The target was a copper-binding protein from an unclassified Roseococcus.

Target sequence: MNVTRRVLLGAPALALPGLALAQAPRGPNGGPIATEHGHTYELVISGAAAQVILTEGSRPMATQGASGRLVVQSGGRTVNVPLTPASPNRLAGSAPAPLEAGARIVFTGQLADGHRLQGRFVIP

Starting binder sequence: SGLSPEEIMEEFIILYRIFMKLLMIAEDEFRENMAQARQQGSEELMRQYEQEYIEEVEFHVEAFIEDVEELLQ

Structure prediction before any mutation:
């Protein structure tokens, strides 16, 4: 539990106690949620496979023509996981090895119209 | 914040490693795109790729600064 990231970063994060990571918001697919500038990102992981599901409010955000990546920090290693469109509002990719609990992840992406996206996660 | 100084340092190192990786990825993509634009002889593409690289680096720097500011609160 020593790698537990306290979610006390930034003004909105000041309301998130670090030891309450078991209370982190989860999306409809069971993955952790990150919200930035009105965009909601749900990270869904199965082994080495990862998907980021993009919504604005309750509306799906189209990912046709978009791109992105996960940068994963785990165990002193930093890995790039490229993401490509997988469905109307998902970006998907595969890491070289299964993604471990406690890993810190930064998602970055760009929609077809040039809008840049970012979200942060800790794998449960 | 409630984090010990050791925990703050550990979090900073994680954020810094991710930031460094994002910058490396951006630079690698820029070098590849610029090489392609030069091979095509397109000054317009070269200017476009340079501007996109600058914007991407600025985006990562701003995000890293925000992460560090949140960590130190």
């Amino acid at each position: 539990m020593n790698v537990t990231r306290r979610v006390l970063l930034g003004a909105p994060a000041l309301a998130l106690p670090g030891l309450a990571l078991a209370q982190a918001p989860r999306g409809p697919n069971g993955g952790p949620i990150a919200t930035e500038h009105g965009h909601t990102y749900e990270l869904v992981i199965s082994g080495a496979a990862a998907q980021v599901i993009l919504t604005e409010g309750s509306r799906p955000m189209a990912t046709q023509g978009a791109s992105g990546r996960l940068v994963v920090q785990s165990g002193g290693r930093t890995v790039n996981v490229p993401l490509t469109p997988a469905s109307p509002n998902r970006l998907a990719g595969s890491a070289p090895a299964p993604l471990e609990a406690g890993a810190r992840i930064v998602f970055t992406g760009q929609l077809a119209d040039g809008h840049r996206l970012q979200g942060r996660f800790v794998i449960p | 914040s409630g984090l010990s100084p050791e925990e703050i340092m550990e979090e900073f190192i994680i954020l810094y490693r991710i930031f460094m990786k994002l910058l490396m990825i951006a630079e690698d993509e820029f070098r590849e795109n610029m090489a392609q634009a030069r091979q095509q002889g397109s000054e317009e593409l070269m200017r476009q790729y340079e501007q996109e690289y600058i914007e991407e680096v600025e985006f990562h720097v701003e995000a890293f600064i925000e992460d560090v500011e949140e960590l130190l609160q």

All structures and binding outcomes here were predicted by computation, and none was measured in an experiment.

## Design 1: positions 11 and 55

The binder's glutamate 11 was changed to leucine, and glutamate 55 to tryptophan. Glu11 had formed a salt bridge with target Arg104, while Glu55 had only grazed target Arg116. The pair was predicted to be highly detrimental to binding relative to the starting binder, which remained the template for further changes. No reliable pose emerged, so the contacts could not show which change was responsible.

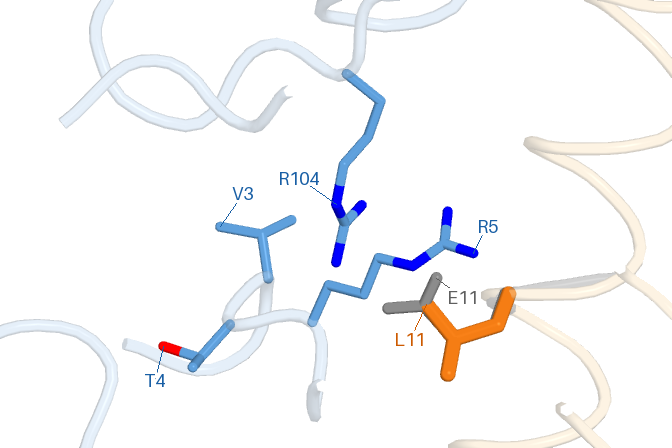
Glutamate 11 to leucine, overlaid on the earlier pose near target Arg104, with the old side chain gray, the new one orange and target residues blue. In every panel, a dashed line is a polar contact in that particular model; the text follows the consensus of the predictions, so the two can differ.

## Design 2: position 25

Isoleucine 25, which lay against target Arg69 and Asn80, was changed to valine. Predicted affinity stood about level with the template's, and the change was not kept. Valine reached the same partners in a shifted pose, suggesting that a smaller branched side chain sufficed.

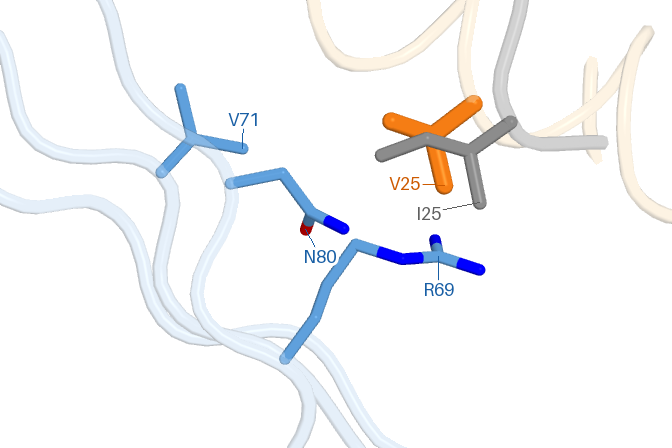
Isoleucine 25 to valine, beside target Arg69, Val71 and Asn80.

## Design 3: positions 2 and 59

Glycine 2 was changed to tyrosine, and phenylalanine 59 to glutamine. Gly2 had no lasting target contact, whereas Phe59 rested on target Arg116 and Gln118. Carrying both changes, the binder was expected to attach about as firmly, and the template stayed. Tyr2 found no partner, but Gln59 hydrogen-bonded to target Gln118, perhaps offsetting the lost aromatic packing.

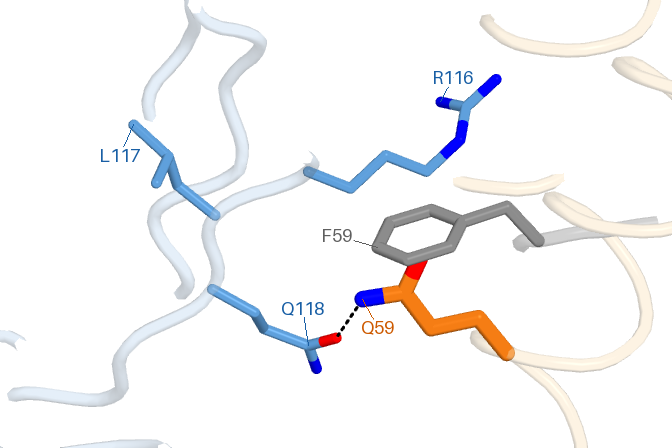
Phenylalanine 59 to glutamine, beside target Arg116, Leu117 and Gln118.

## Design 4: positions 11 and 17

Glutamate 11, the partner of target Arg104, was changed to aspartate, and arginine 17, which leaned on target Gln73, to glutamine. This variant's interface was predicted to bind worse, and it was dropped. Asp11 kept the salt bridge and Gln17 hydrogen-bonded to target Gln73. The pose moved, and losing arginine's long packing surface may have mattered, but neither change was isolated.

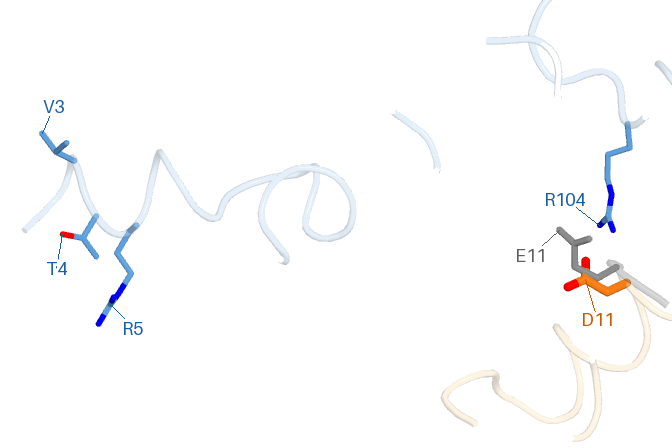
Glutamate 11 to aspartate, near target Arg104.

## Design 5: position 55

Glutamate 55, in glancing contact with target Arg116, was changed to aspartate. The computed verdict was a probable wash, leaving the template unaltered. Aspartate kept both the charge and the faint contact, so little seemed to depend on the difference in length.

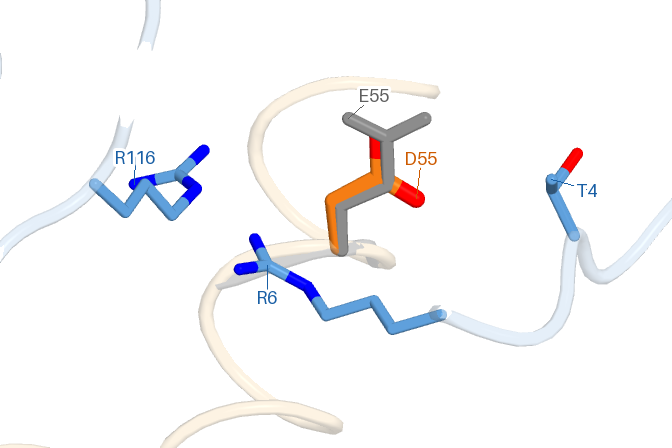
Glutamate 55 to aspartate, near target Arg116, with the old binder overlaid on the new pose.

## Design 6: position 73

The binder's own glutamine 73, its last residue, had no stable target contact and was changed to threonine. This was predicted to be neutral for binding and was not retained. Threonine found no steady partner either, as might be expected at a chain end outside the interface.

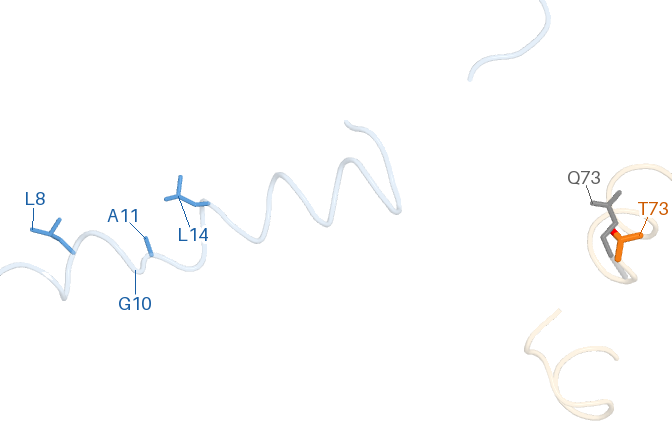
Binder glutamine 73 to threonine, with target Leu8, Gly10, Ala11 and Leu14.

## Design 7: position 11

Glutamate 11, salt-bridged to target Arg104, was changed to phenylalanine. Modelled affinity stood roughly level with that of the template, which was kept. The ring only brushed target Leu19 and Arg104 in a shifted pose. The salt bridge thus appeared dispensable, so its loss alone was an unlikely explanation for design 1.

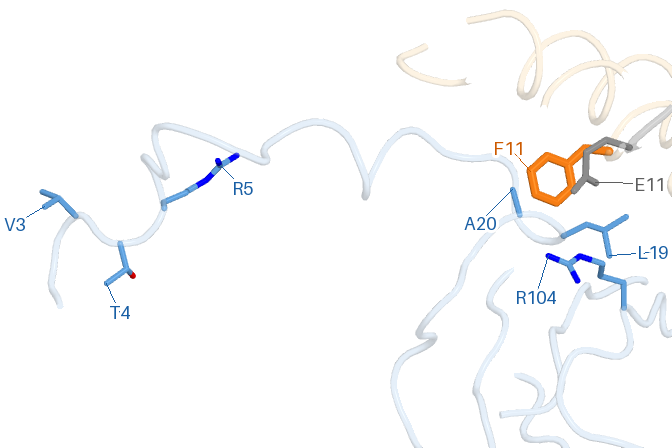
Glutamate 11 to phenylalanine, near target Leu19 and Arg104.

## Design 8: position 71

The binder's leucine 71, which had no regular contact with the target, was changed to isoleucine. The binder was predicted to attach with about equal firmness, and the change was set aside. Isoleucine also stayed out of the interface, probably making this exchange of similar side chains unimportant.

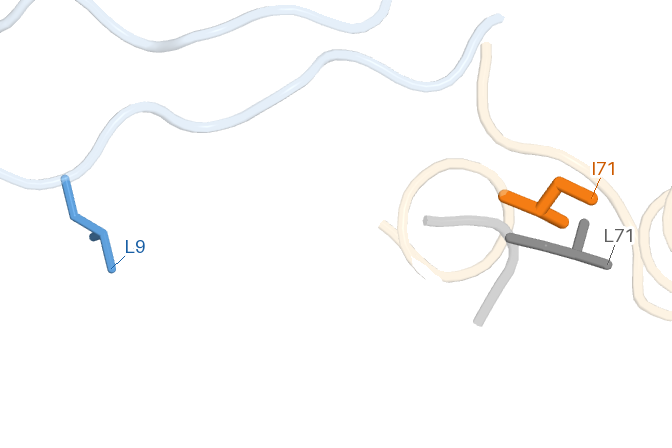
Binder leucine 71 to isoleucine, with target Leu9.

## Design 9: positions 25 and 52

Isoleucine 25 was changed to glutamine, and glutamate 52 to aspartate. Ile25 had packed against target Arg69 and Asn80, and Glu52 had made a backbone hydrogen bond with target Arg116. The variant was computed to bind far worse and was discarded. It gave no dependable pose. Position 25 may have needed a nonpolar side chain, as valine had been tolerated, but the accompanying change left this uncertain.

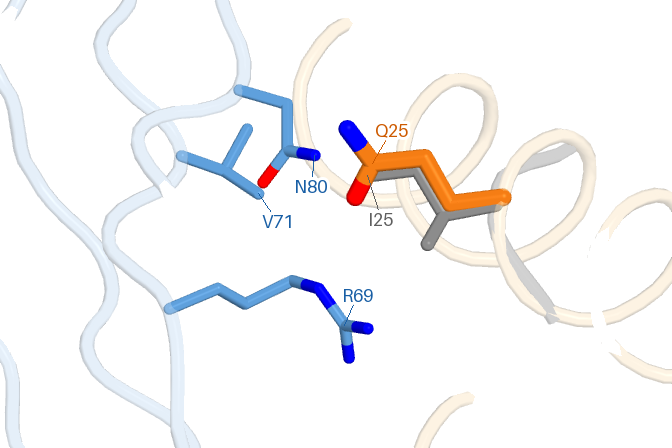
Isoleucine 25 to glutamine, overlaid on the earlier pose beside target Arg69, Val71 and Asn80.

## Design 10: position 15

Leucine 15, which had no persistent target contact, was changed to histidine. The prediction was a probable improvement, and this design became the template. His15 had no steady partner either, but the pose shifted and binder Leu22 gained packing against target Thr108. The benefit may have come indirectly, from how the first helix settled.

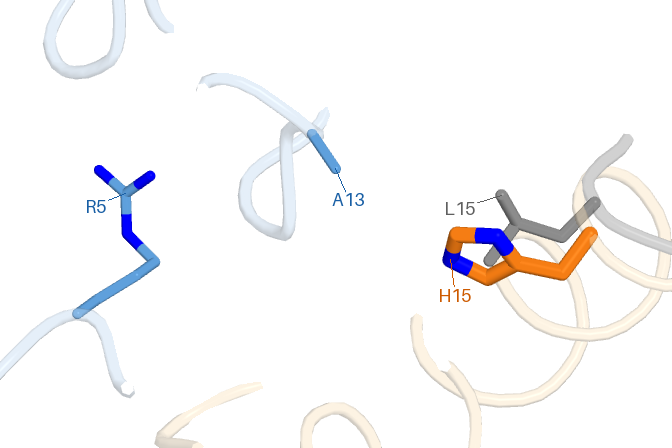
Leucine 15 to histidine, with target Arg5 and Ala13.

## Design 11: positions 11 and 63

Glutamate 11 was changed to aspartate, and alanine 63 to glycine. Glu11 had paired with target Arg104, while Ala63 had skimmed target Gln118 and Arg120. Together the changes were predicted to benefit binding, and both entered the template.

Asp11 preserved the salt bridge, Gly63 formed a backbone hydrogen bond with target Arg120, and binder Ile18 now reached target Arg104. Removing alanine's methyl group may have let the second helix approach more closely, although neither change was tested alone. That would also fit binder Glu66 coming near the similarly charged target Glu36.

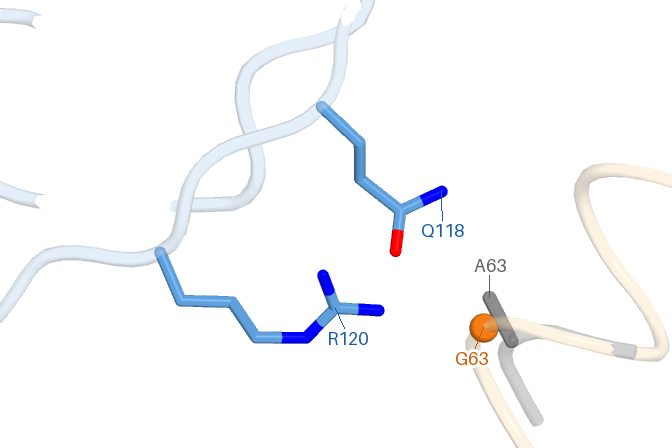
Alanine 63 to glycine, beside target Gln118 and Arg120.

## Design 12: positions 14 and 52

Isoleucine 14, packed against target Gln73 and Arg104, was changed to serine. Glutamate 52, with its backbone hydrogen bond to target Arg116, was changed to aspartate. Predicted affinity fell far below the template's, and neither change was kept.

Ser14 hydrogen-bonded to target Gln73, and Asp52 merely rested on target Arg116. As the pose shifted, binder Asp11 lost its salt bridge and binder Ile18 left target Val71. New packing elsewhere apparently did not compensate for a disturbed first helix.

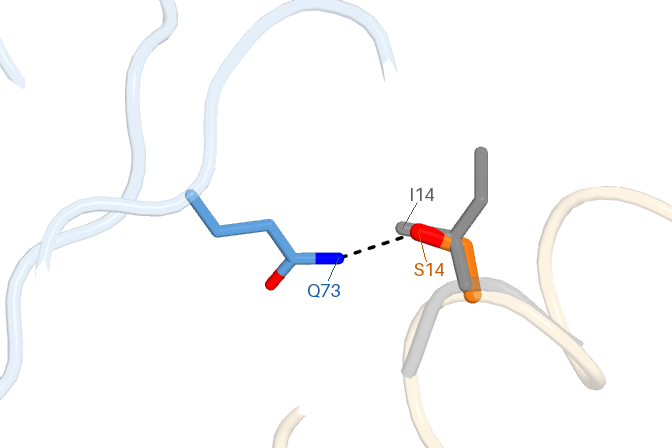
Isoleucine 14 to serine, beside target Gln73, with the old binder overlaid on the new pose.

## Design 13: positions 14 and 21

Isoleucine 14 was changed to serine, and lysine 21 to glutamine. Ile14 had covered target Gln73 and Arg104, and Lys21 had lain across target Val71 and Thr78. The binder was expected to attach much less firmly, so the template stood.

Gln21 kept its partners, but Ser14 hardly reached its own, and binder Leu22 lost target Thr108. Serine, shared with design 12, was the likelier cause, being too small and polar to replace isoleucine's packing.

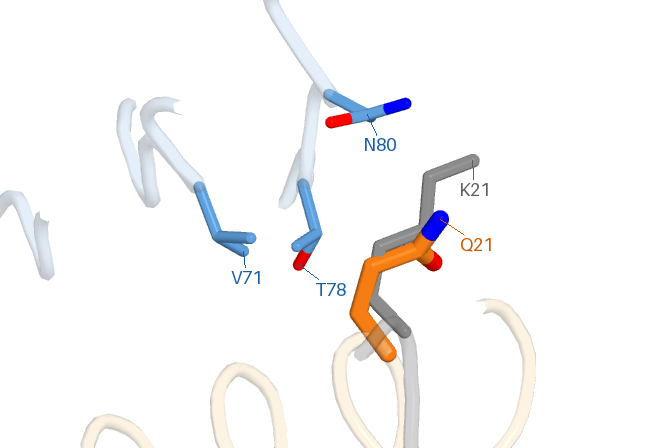
Lysine 21 to glutamine, beside target Val71, Thr78 and Asn80.

## Design 14: positions 18 and 56

Isoleucine 18 and glutamate 56 were each changed to leucine. Ile18 had nestled among target Val71, Gln73, Arg104 and Val106, and in this template Glu56 formed a salt bridge with target Arg116. The modelled interface bound about as well, and the changes were not adopted.

Leu18 retained only target Gln73, while Leu56 grazed target Thr108 and Gln118. In the shifted pose, binder Ile14 made a backbone hydrogen bond with target Gln73 and binder His15 met target Arg104, possibly balancing the losses.

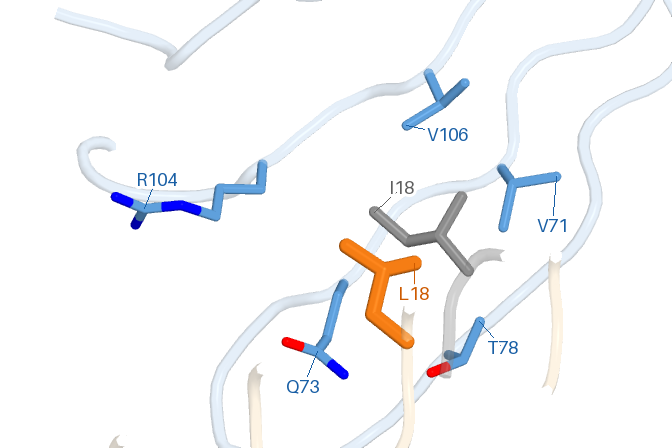
Isoleucine 18 to leucine, among target Val71, Gln73, Thr78, Arg104 and Val106.

## Design 15: positions 52 and 67

Glutamate 52 was changed to aspartate, and aspartate 67 to tyrosine. Glu52 had made a backbone hydrogen bond with target Arg116, while Asp67 had both packed and formed a salt bridge with target Arg120. The computed result was a probable improvement, and both changes joined the template.

Asp52 kept its hydrogen bond, and Tyr67 lay against target Arg120. Binder His15 now packed on target Arg104 and Arg120 and hydrogen-bonded to the latter. Rings suit arginine's flat charged group, which may explain the gain, though the credit could not be divided. Asp52's acceptance here also cast more suspicion on Gln25 and Ser14 in designs 9 and 12.

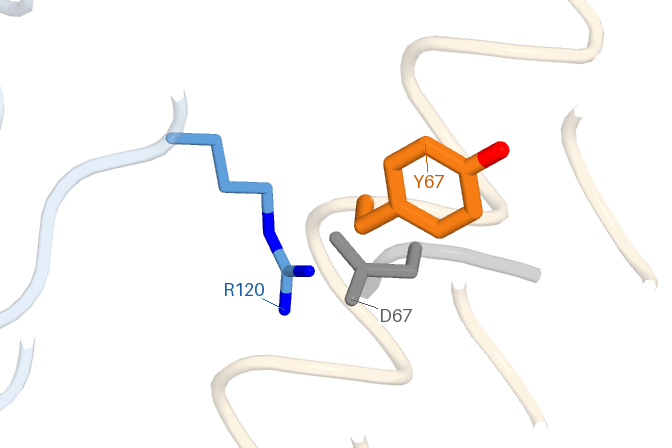
Aspartate 67 to tyrosine, beside target Arg120.

## Design 16: positions 15 and 21

Histidine 15, in contact with target Arg104 and Arg120, was changed back to leucine. Lysine 21, lying on target Val71 and Thr78, was changed to isoleucine. The pair was predicted to be detrimental to binding and was rejected.

Ile21 held the same partners, but Leu15 scarcely met target Arg120, and binder Gly63 lost its hydrogen bond to that residue. Although binder Tyr67 gained contacts with target Glu36 and Val106, the loss of histidine plausibly outweighed them, in keeping with design 10.

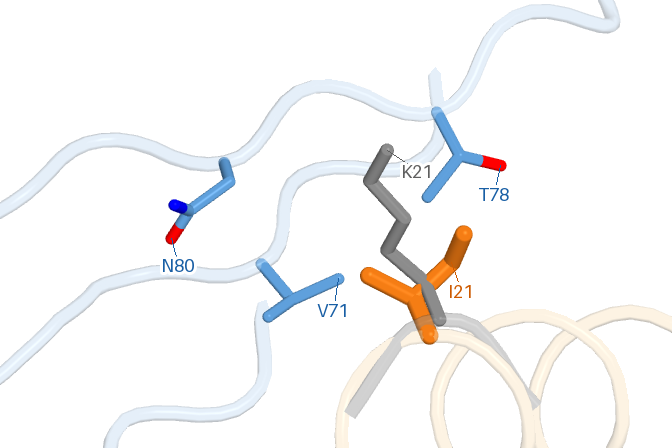
Lysine 21 to isoleucine, beside target Val71, Thr78 and Asn80.

## Design 17: position 18

Isoleucine 18, seated among target Val71, Gln73, Arg104 and Val106, was changed to asparagine. Predicted affinity stood far below the template's, and the change was discarded. The binder took a different pose, with Asn18 touching target Gln73 and hydrogen-bonding to target Thr78. A polar amide probably suited the valine patch poorly, whereas nonpolar leucine had been tolerated in design 14.

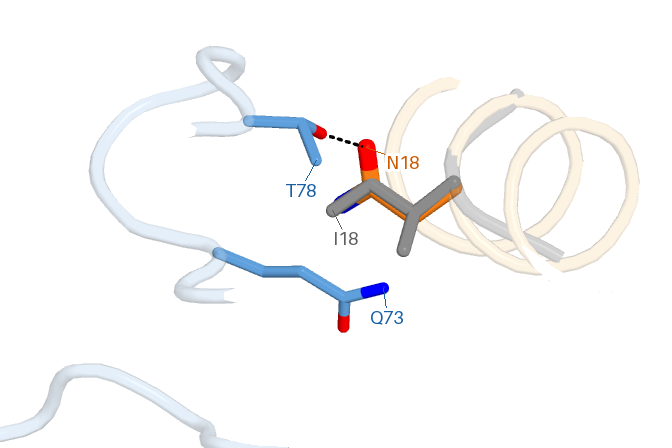
Isoleucine 18 to asparagine, beside target Gln73 and Thr78, with the old binder overlaid on the new pose.

## What the predictions favored

Design 15 was the best overall, with a confidently modelled interface and far better predicted binding than the starting binder. It carried the changes to Asp11, His15, Asp52, Gly63 and Tyr67.

Final binder sequence: SGLSPEEIMEDFIIHYRIFMKLLMIAEDEFRENMAQARQQGSEELMRQYEQDYIEEVEFHVEGFIEYVEELLQ

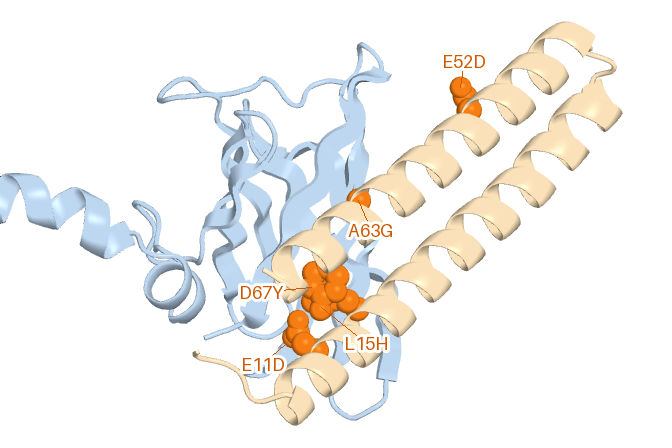
The final complex, with the target pale blue, the binder pale orange and the side chains that differ from the start as orange spheres.

The predictions favored two helices laid across the target's strands. On the first, nonpolar side chains at binder positions 14, 18, 22 and 25 covered target Val71, Val106 and their polar neighbors. Binder Arg17 and Lys21 added packing, while Asp11 and Glu29 paired with target Arg104 and Arg69, although the Arg104 bridge appeared replaceable.

Around target Arg120, the favored combination was histidine at binder position 15, glycine at 63 and tyrosine at 67. Further along the second helix, binder Asp52 and Phe59 met target Arg116, and binder His60 rested on target Thr108.

The predictions most clearly disfavored a polar residue at binder position 18, and probably at 14 and 25 as well. At 14 and 18, new hydrogen bonds did not appear to make up for lost nonpolar packing.